# Shaping a minibinder for a bacterial phosphotransferase

The target is phosphoenolpyruvate–glycerone phosphotransferase from Bacillota, or possibly one domain of it: MIGLVIVSHSPKIAEGIVELCYEMVDEEIKIIPAGGTKDGRIGTDPIRIKEAIEKVYDEDGVGIIVDIGSSLMNAELAIELLEEKVRKKVIILDTPIVEGSISVAVQAYISNNMEDVLKAAEEARTTKKLQEQP

The starting design is an 82-residue minibinder: SKRKIRKVLRAIDGTIDREDMDDPALVALLILPLGQLFRPDPSVFDEVIRVLEHLLRRSRDPAIKQRVREAIAQVEAEYAAS

The two are predicted to dock like this:
Amino acid sequence: MIGLVIVSHSPKIAEGIVELCYEMVDEEIKIIPAGGTKDGRIGTDPIRIKEAIEKVYDEDGVGIIVDIGSSLMNAELAIELLEEKVRKKVIILDTPIVEGSISVAVQAYISNNMEDVLKAAEEARTTKKLQEQP
Amino acid sequence: SKRKIRKVLRAIDGTIDREDMDDPALVALLILPLGQLFRPDPSVFDEVIRVLEHLLRRSRDPAIKQRVREAIAQVEAEYAAS
Repeated sequence: MIGLVIVSHSPKIAEGIVELCYEMVDEEIKIIPAGGTKDGRIGTDPIRIKEAIEKVYDEDGVGIIVDIGSSLMNAELAIELLEEKVRKKVIILDTPIVEGSISVAVQAYISNNMEDVLKAAEEARTTKKLQEQP
Repeated sequence: SKRKIRKVLRAIDGTIDREDMDDPALVALLILPLGQLFRPDPSVFDEVIRVLEHLLRRSRDPAIKQRVREAIAQVEAEYAAS
């Protein structure tokens, strides 16, 4: 089954998002937080991200969702550190970290299809939180 | 599978019962997966619509109700076009 890695500068934010995803799905899908530095401070660590990818890796692939700033660069670096077999099946999803993670988790759980997961990520990115305003 | 889709529908339905459906951020969060659930198996379309209608009944705010009505219309249009 497609696995998910949630990357945030805050380890607590990454953990909380994983909890929200599991309100909708069950542990048949692997969803792992990879937030914070090695010593648990605010930031990101490409080694922690790499290890999380390896933990969730299944031949069906892995989706990564990132928050802001250097999280994207550190996720890209983590991907470069993977074995080629794994690296080819890992994608960073351009989606808001909270609603995108939930929508992607639901889609991965239901269809187990990366093309459908990408569509869910895109729809989350274009969905407005506020009512339309003149 | 229908089993997995129904698991997700029950989770959403339970959230609708527990939480404030006049919270626009929460409603936006629920509408998004609801709009996607029937795509792998369109035979659950009626179940998806019933959960959206439950959300509509639980909301009192006219702006949120309109947003839910728009989500229902979008799901209906996508189903009809498939």

The site is mostly helical. On the target, Met24, Ile102, Val106, Tyr109 and Ile110 form a hydrophobic patch, bordered by the acidic Asp26, Glu28 and Glu123. The binder covers it with helices 1 and 2, while helix 4 reaches a target loop around Lys128.

Every structure and binding effect here comes from computation, so none should be taken as an experimental result. Each candidate is built on, and compared with, the best design so far, called the parent.

## 1. True or false: is A28Y predicted to strengthen binding?

False; modelled binding is essentially unchanged. In the binder's helix 2, Ala28 only grazes the target's Lys128. Tyrosine reaches the target's Glu99, Thr127 and Lys129 and hydrogen-bonds to the Thr127 backbone. Other contacts come and go, and the extra reach brings no net benefit, so the parent stays.

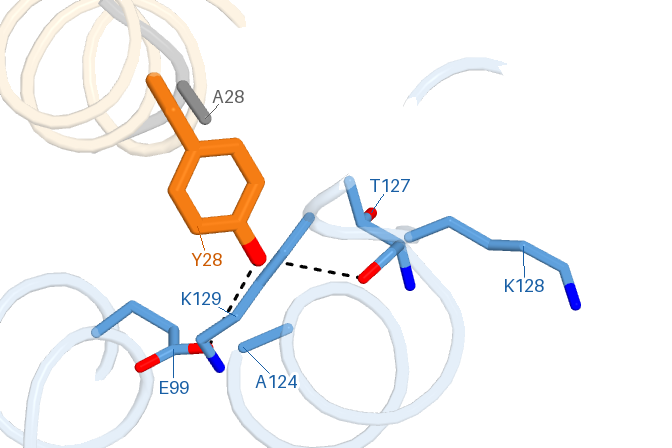
A28Y near the target's Glu99, Thr127 and Lys129, with the old side chain in gray, the new one in orange and target residues in blue. These views use one predicted model apiece and draw its polar contacts as dashes; the description keeps to bonds found in a majority of the models.

## 2. Is V8A expected to bind more tightly or more loosely than the parent?

More loosely, in the prediction. From helix 1, the binder's Val8 rests against the target's Val106 and Tyr109. The alanine candidate cannot be placed reliably on the target, so its contacts are unknown. Trimming the side chain probably leaves a gap over the hydrophobic patch, and valine is retained.

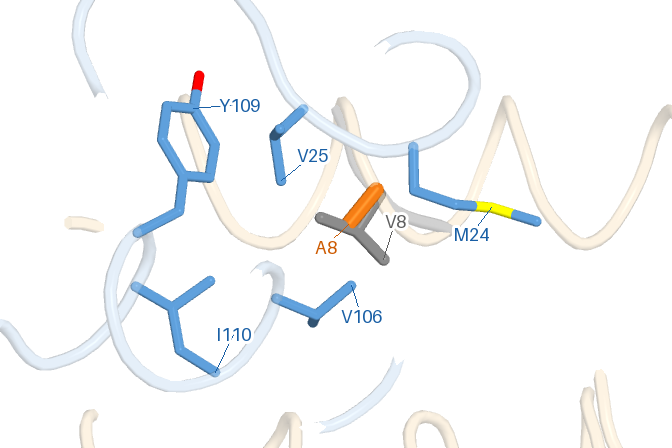
V8A beside the target's Val106, Tyr109 and Ile110.

## 3. Does T15V sacrifice predicted binding strength?

No, computed strength is preserved. Neither threonine nor valine at this helix 1 position keeps in touch with the target, which likely explains why exchanging a hydroxyl for a methyl matters so little. The parent is unchanged.

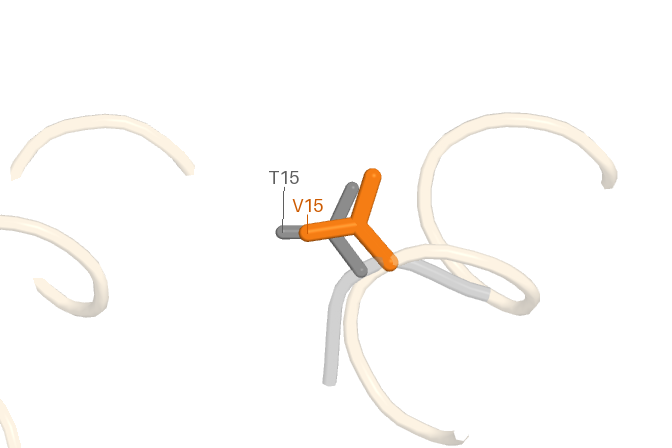
T15V, with no target residue near enough to be drawn.

## 4. In which direction does S1L push predicted binding?

Downward, according to the model. Ser1, at the binder's N-terminal tip, only brushes the target's Ile110, and with leucine there the binding arrangement becomes uncertain. So marginal a contact does not explain the setback. Serine stays.

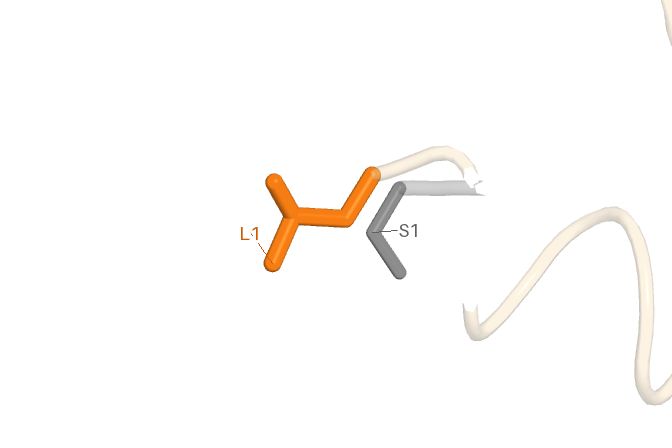
S1L, with no target residue within drawing range.

## 5. True or false: is Q36R predicted to tighten binding?

False; expected binding stays about the same. The binder's Gln36, in helix 2, lies against the target's Ala120 and hydrogen-bonds to Glu123. Arginine keeps the first contact and turns the second into a salt bridge. An exposed ion pair has to compete with water, which may be why the upgrade earns nothing. The mutation is not adopted.

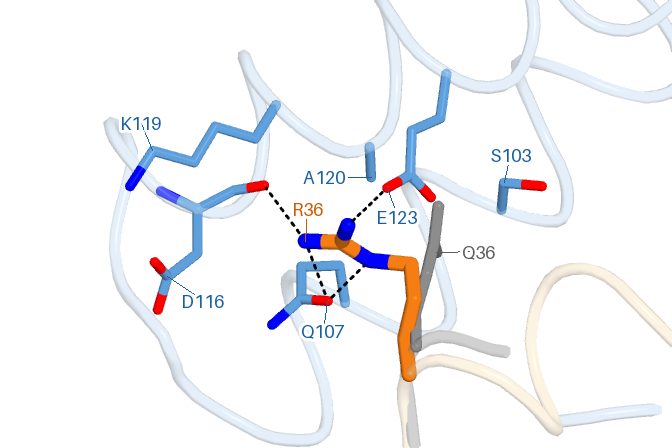
Q36R with the target's Ala120 and Glu123.

## 6. Relative to the parent, is K4R/K7Y a tighter or a looser binder in the model?

Tighter, as modelled, and it becomes the parent. Both mutations lie in the binder's helix 1. Arg4 preserves the lysine's salt bridge to the target's Glu28 and its contact with Tyr109, while adding Met1 and Ile110.

Where the binder's Lys7 meets only the target's Asp26, Tyr7 spreads across Met24, Val25, Asp26 and Tyr109. A broad ring plausibly suits this partly nonpolar edge, but the mutations arrive together and neither can claim the gain alone.

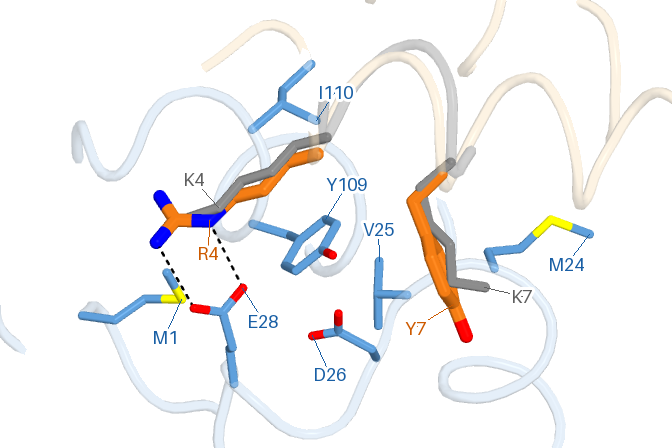
K4R/K7Y among the target's Met1, Met24, Val25, Asp26, Glu28, Tyr109 and Ile110.

## 7. Does L32F cost any predicted binding strength?

Yes, computed strength is lost. The binder's Leu32, in helix 2, fits against the target's Ser103, Glu123 and Ala124. Phenylalanine keeps Glu123 and picks up Ala120, but leaves Ser103 and Ala124. The binder's Val8 also slips from the target's Val106, suggesting that the rigid ring disturbs how the helices sit. Leucine remains.

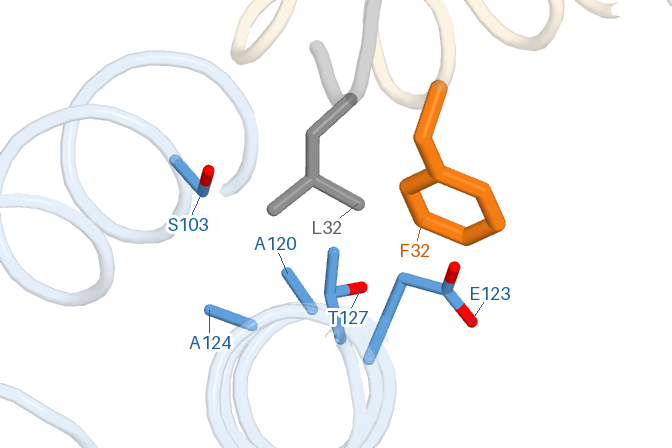
L32F near the target's Ser103, Ala120, Glu123 and Ala124.

## 8. Which way does R4H move computed binding?

Nowhere much; the prediction stays put. At this helix 1 position, histidine replaces arginine's salt bridge to the target's Glu28 with a hydrogen bond. It gives up Met1, still touches Tyr109 and Ile110, and hydrogen-bonds to the Tyr109 backbone. A full positive charge seems optional here, although the parent keeps Arg4.

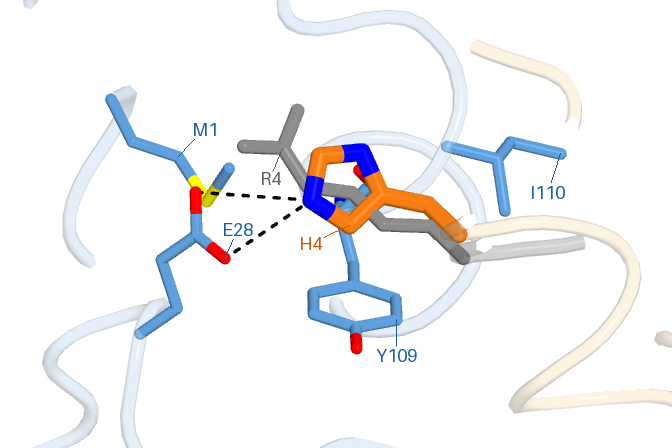
R4H with the target's Met1, Glu28, Tyr109 and Ile110.

## 9. True or false: is P40Q predicted to strengthen binding?

True, modelled binding improves, and this candidate is the new parent. In helix 2, the binder's Pro40 touches the target's Ile110 and Ser111. Glutamine holds both contacts and adds a hydrogen bond to Gln107, which proline's side chain cannot make.

The binder's Gln36 also changes partners, leaving the target's Ala120 and Glu123 to hydrogen-bond with Gln107 and the Ser103 backbone. The benefit probably comes from this small polar network.

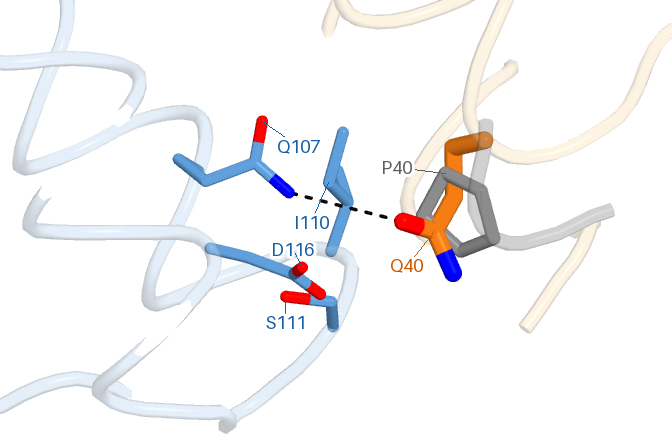
P40Q beside the target's Gln107, Ile110 and Ser111.

## 10. Is Q36E predicted to hold the target more tightly or more loosely?

Far more loosely, by the computation. The binder's Gln36 hydrogen bonds to the target's Gln107 and Ser103 backbone both disappear. Glutamate touches Gln107 and Ile110 instead, and sits near the target's Asp116, another negative charge.

Losing a hydrogen-bond donor while adding repulsion is the likely problem. Arginine, tolerated here in an earlier parent, can donate and is positive. Glutamine stays.

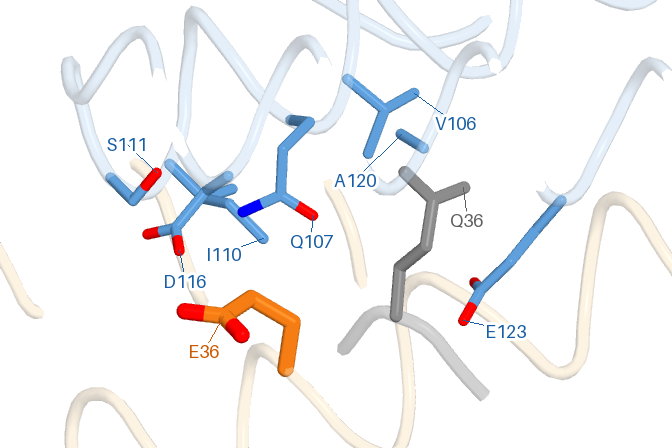
Q36E near the target's Gln107, Ile110 and Asp116.

## 11. Does A11P/M21A sacrifice modelled binding strength?

Yes, the predicted loss is large, and the model finds no dependable way to seat the binder. Its Ala11, in helix 1, normally touches the target's Met24, while its Met21 lies in a loop with no lasting target contact. Proline could distort the helix, and losing methionine could affect the binder's own fold. Their effects cannot be separated, and both are dropped.

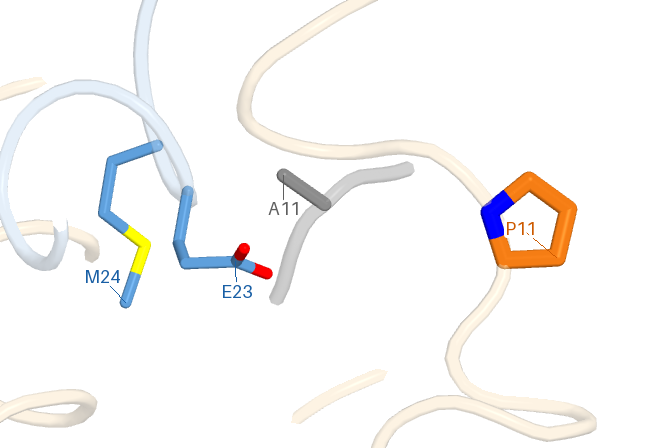
A11P, laid onto the parent's pose, near the target's Glu23 and Met24.

## 12. In which direction does P33L push predicted binding?

Sharply upward in the model, making this the new parent. The binder's Pro33, in helix 2, touches only the target's Val106. Leucine keeps that contact and extends to Met24, Ile102 and Ser103, while the binder's Gln36 gains a hydrogen bond to Ser103.

The branched side chain appears to fill hydrophobic space that proline leaves open, outweighing contacts lost by the binder's Ile12 and Leu29. Restoring a backbone NH may also steady the helix.

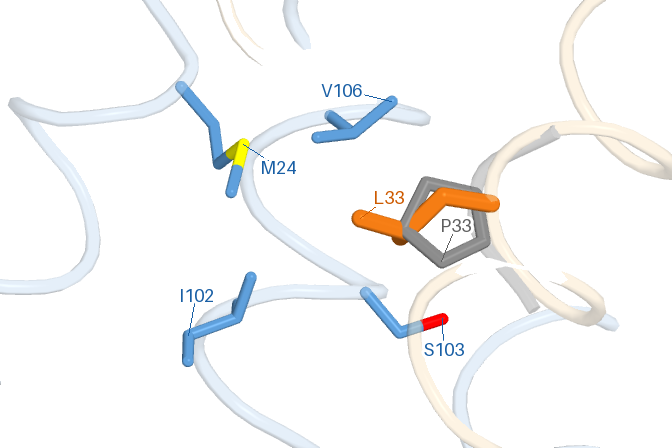
P33L against the target's Met24, Ile102, Ser103 and Val106.

## 13. True or false: is L32Y expected to improve binding?

False; predicted binding gets weaker. The binder's Leu32 now lies against the target's Glu123 and Ala124. Tyrosine hydrogen-bonds to Glu123 and touches Ser103, but abandons Ala124, as phenylalanine does. The binder's Leu33 and Gln36 each lose an interaction with the target's Ser103 as well. An aromatic ring seems to be a poor shape for this spot, and leucine is kept.

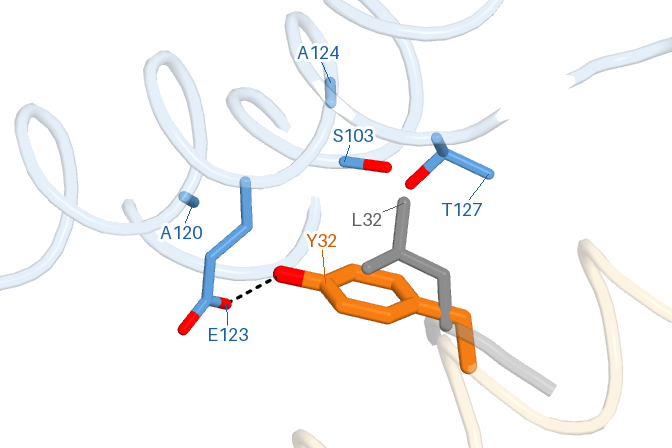
L32Y beside the target's Ser103, Glu123 and Ala124.

## 14. Compared with the parent, is A25V/R39K a tighter or a looser binder in the model?

Looser, as computed. Both positions are in the binder's helix 2. Ala25 touches the target's Lys129 and forms a main-chain hydrogen bond with it, whereas valine keeps only the touch. The binder's Arg39 forms a salt bridge with the target's Glu123, which the shorter lysine hardly reaches. Either loss could be responsible, and neither mutation is carried forward.

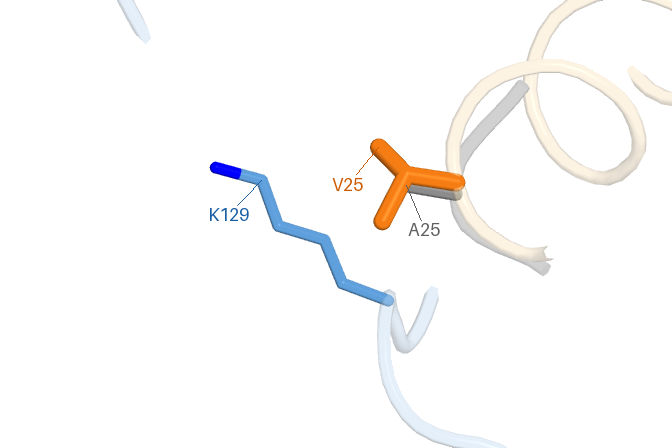
A25V next to the target's Lys129.

## 15. Does A11F give up predicted binding strength?

Yes, modelled strength falls. Phenylalanine in helix 1 keeps alanine's contact with the target's Met24 and adds Glu23, but the binder's Arg4 loses the target's Met1. The ring may be too bulky to let the helix settle as before. Alanine remains.

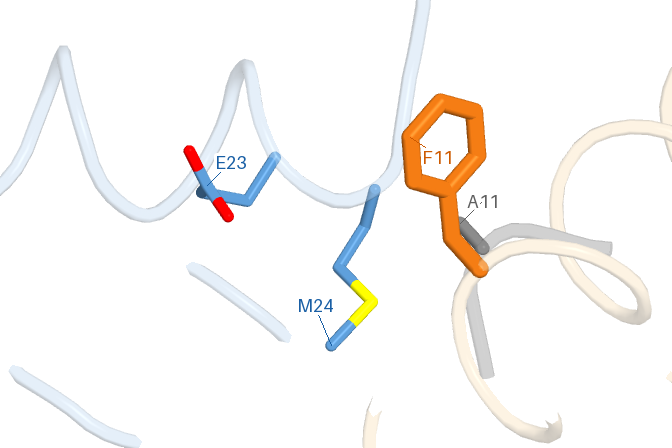
A11F with the target's Glu23 and Met24.

## 16. Which way does V8K send expected binding?

Steeply downward in the prediction, with no trustworthy placement of the binder. Lysine would bring a long, charged side chain to where the binder's Val8 meets the target's Val106 and Tyr109, and burying that charge is probably costly. Together with the alanine result, this suggests a need for a medium-sized hydrophobic residue. The parent stands.

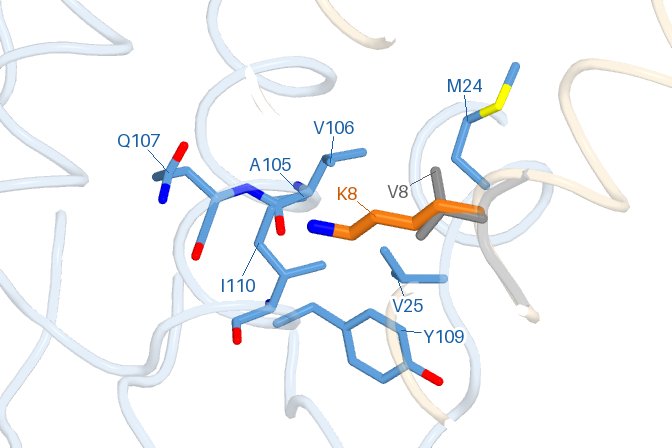
V8K, laid onto the parent's pose, among the target's Met24, Val106, Tyr109 and Ile110.

## 17. True or false: is A11Y predicted to strengthen binding?

False; computed binding gets much weaker. Like phenylalanine, tyrosine extends beyond alanine's Met24 contact to the target's Glu23, and the binder's Arg4 again loses the target's Met1. A new hydrogen bond to Glu23 does not compensate. Crowding would fit both rings, though the contacts do not explain why tyrosine fares so badly. Alanine is retained.

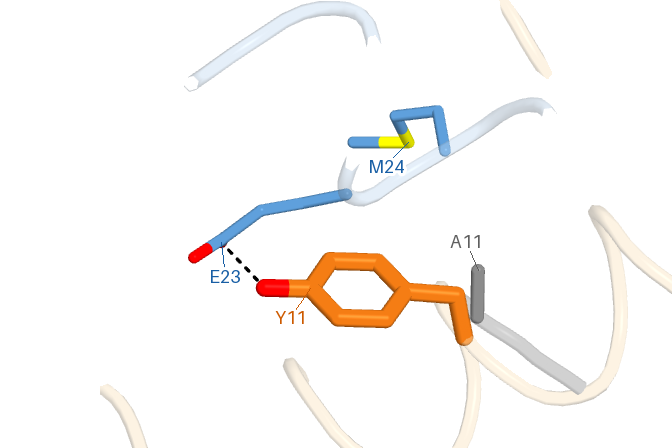
A11Y beside the target's Glu23 and Met24.

## 18. Is L29H/R67K expected to bind more tightly or more loosely than the parent?

More loosely, the model predicts. In helix 2, the binder's Leu29 leans on the target's Ile102. Histidine keeps that contact and hydrogen-bonds to Ser103 and the Glu99 backbone, but the binder's Leu32 and Leu33 lose the target's Ala124 and Met24, respectively.

In helix 4, the binder's Arg67 hydrogen-bonds to the target's Lys128 backbone, while lysine makes no consistent contact. Disturbed packing, the missing bond or both could explain the decline, and the pair is discarded.

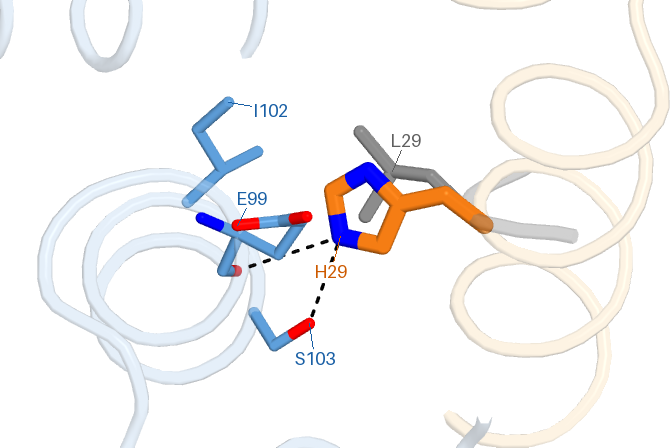
L29H near the target's Glu99, Ile102 and Ser103.

## The resulting design

The best design overall is candidate 12, which carries K4R/K7Y/P33L/P40Q: SKRRIRYVLRAIDGTIDREDMDDPALVALLILLLGQLFRQDPSVFDEVIRVLEHLLRRSRDPAIKQRVREAIAQVEAEYAAS

Its predicted binding is far better than that of the starting design, and its interface is modelled with confidence.

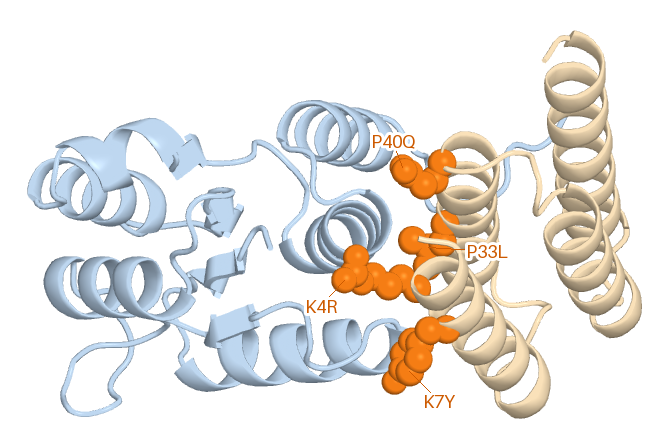
The final complex, with the target in pale blue, the binder in pale orange and the side chains that differ from the start as orange spheres.

## What this target wants from a binder

The predictions favor medium-sized aliphatic side chains over the hydrophobic patch. The binder's Val8 covers the target's Val106 and Tyr109, and its Leu33 reaches Met24, Ile102 and Val106. The binder's Ile5, Leu29 and Leu37 extend that surface, while positions 11 and 32 do best with alanine and leucine, respectively.

Around the patch, the models favor well-placed polar groups. Glutamines at binder positions 36 and 40 share the target's Gln107. Arginine or histidine at binder position 4 engages the target's Glu28, alongside the binder's Tyr7. The binder's Ala25, Arg39 and Arg67 hold the target's Lys129, Glu123 and Lys128, though each is changed only as part of a pair.

On the binder, the predictions argue against shrinking or charging position 8, aromatic rings at 11 or 32, a negative charge at 36 and leucine at 1. Extra contacts are not enough by themselves: several candidates gain a hydrogen bond yet lose predicted affinity, apparently because the surrounding fit suffers.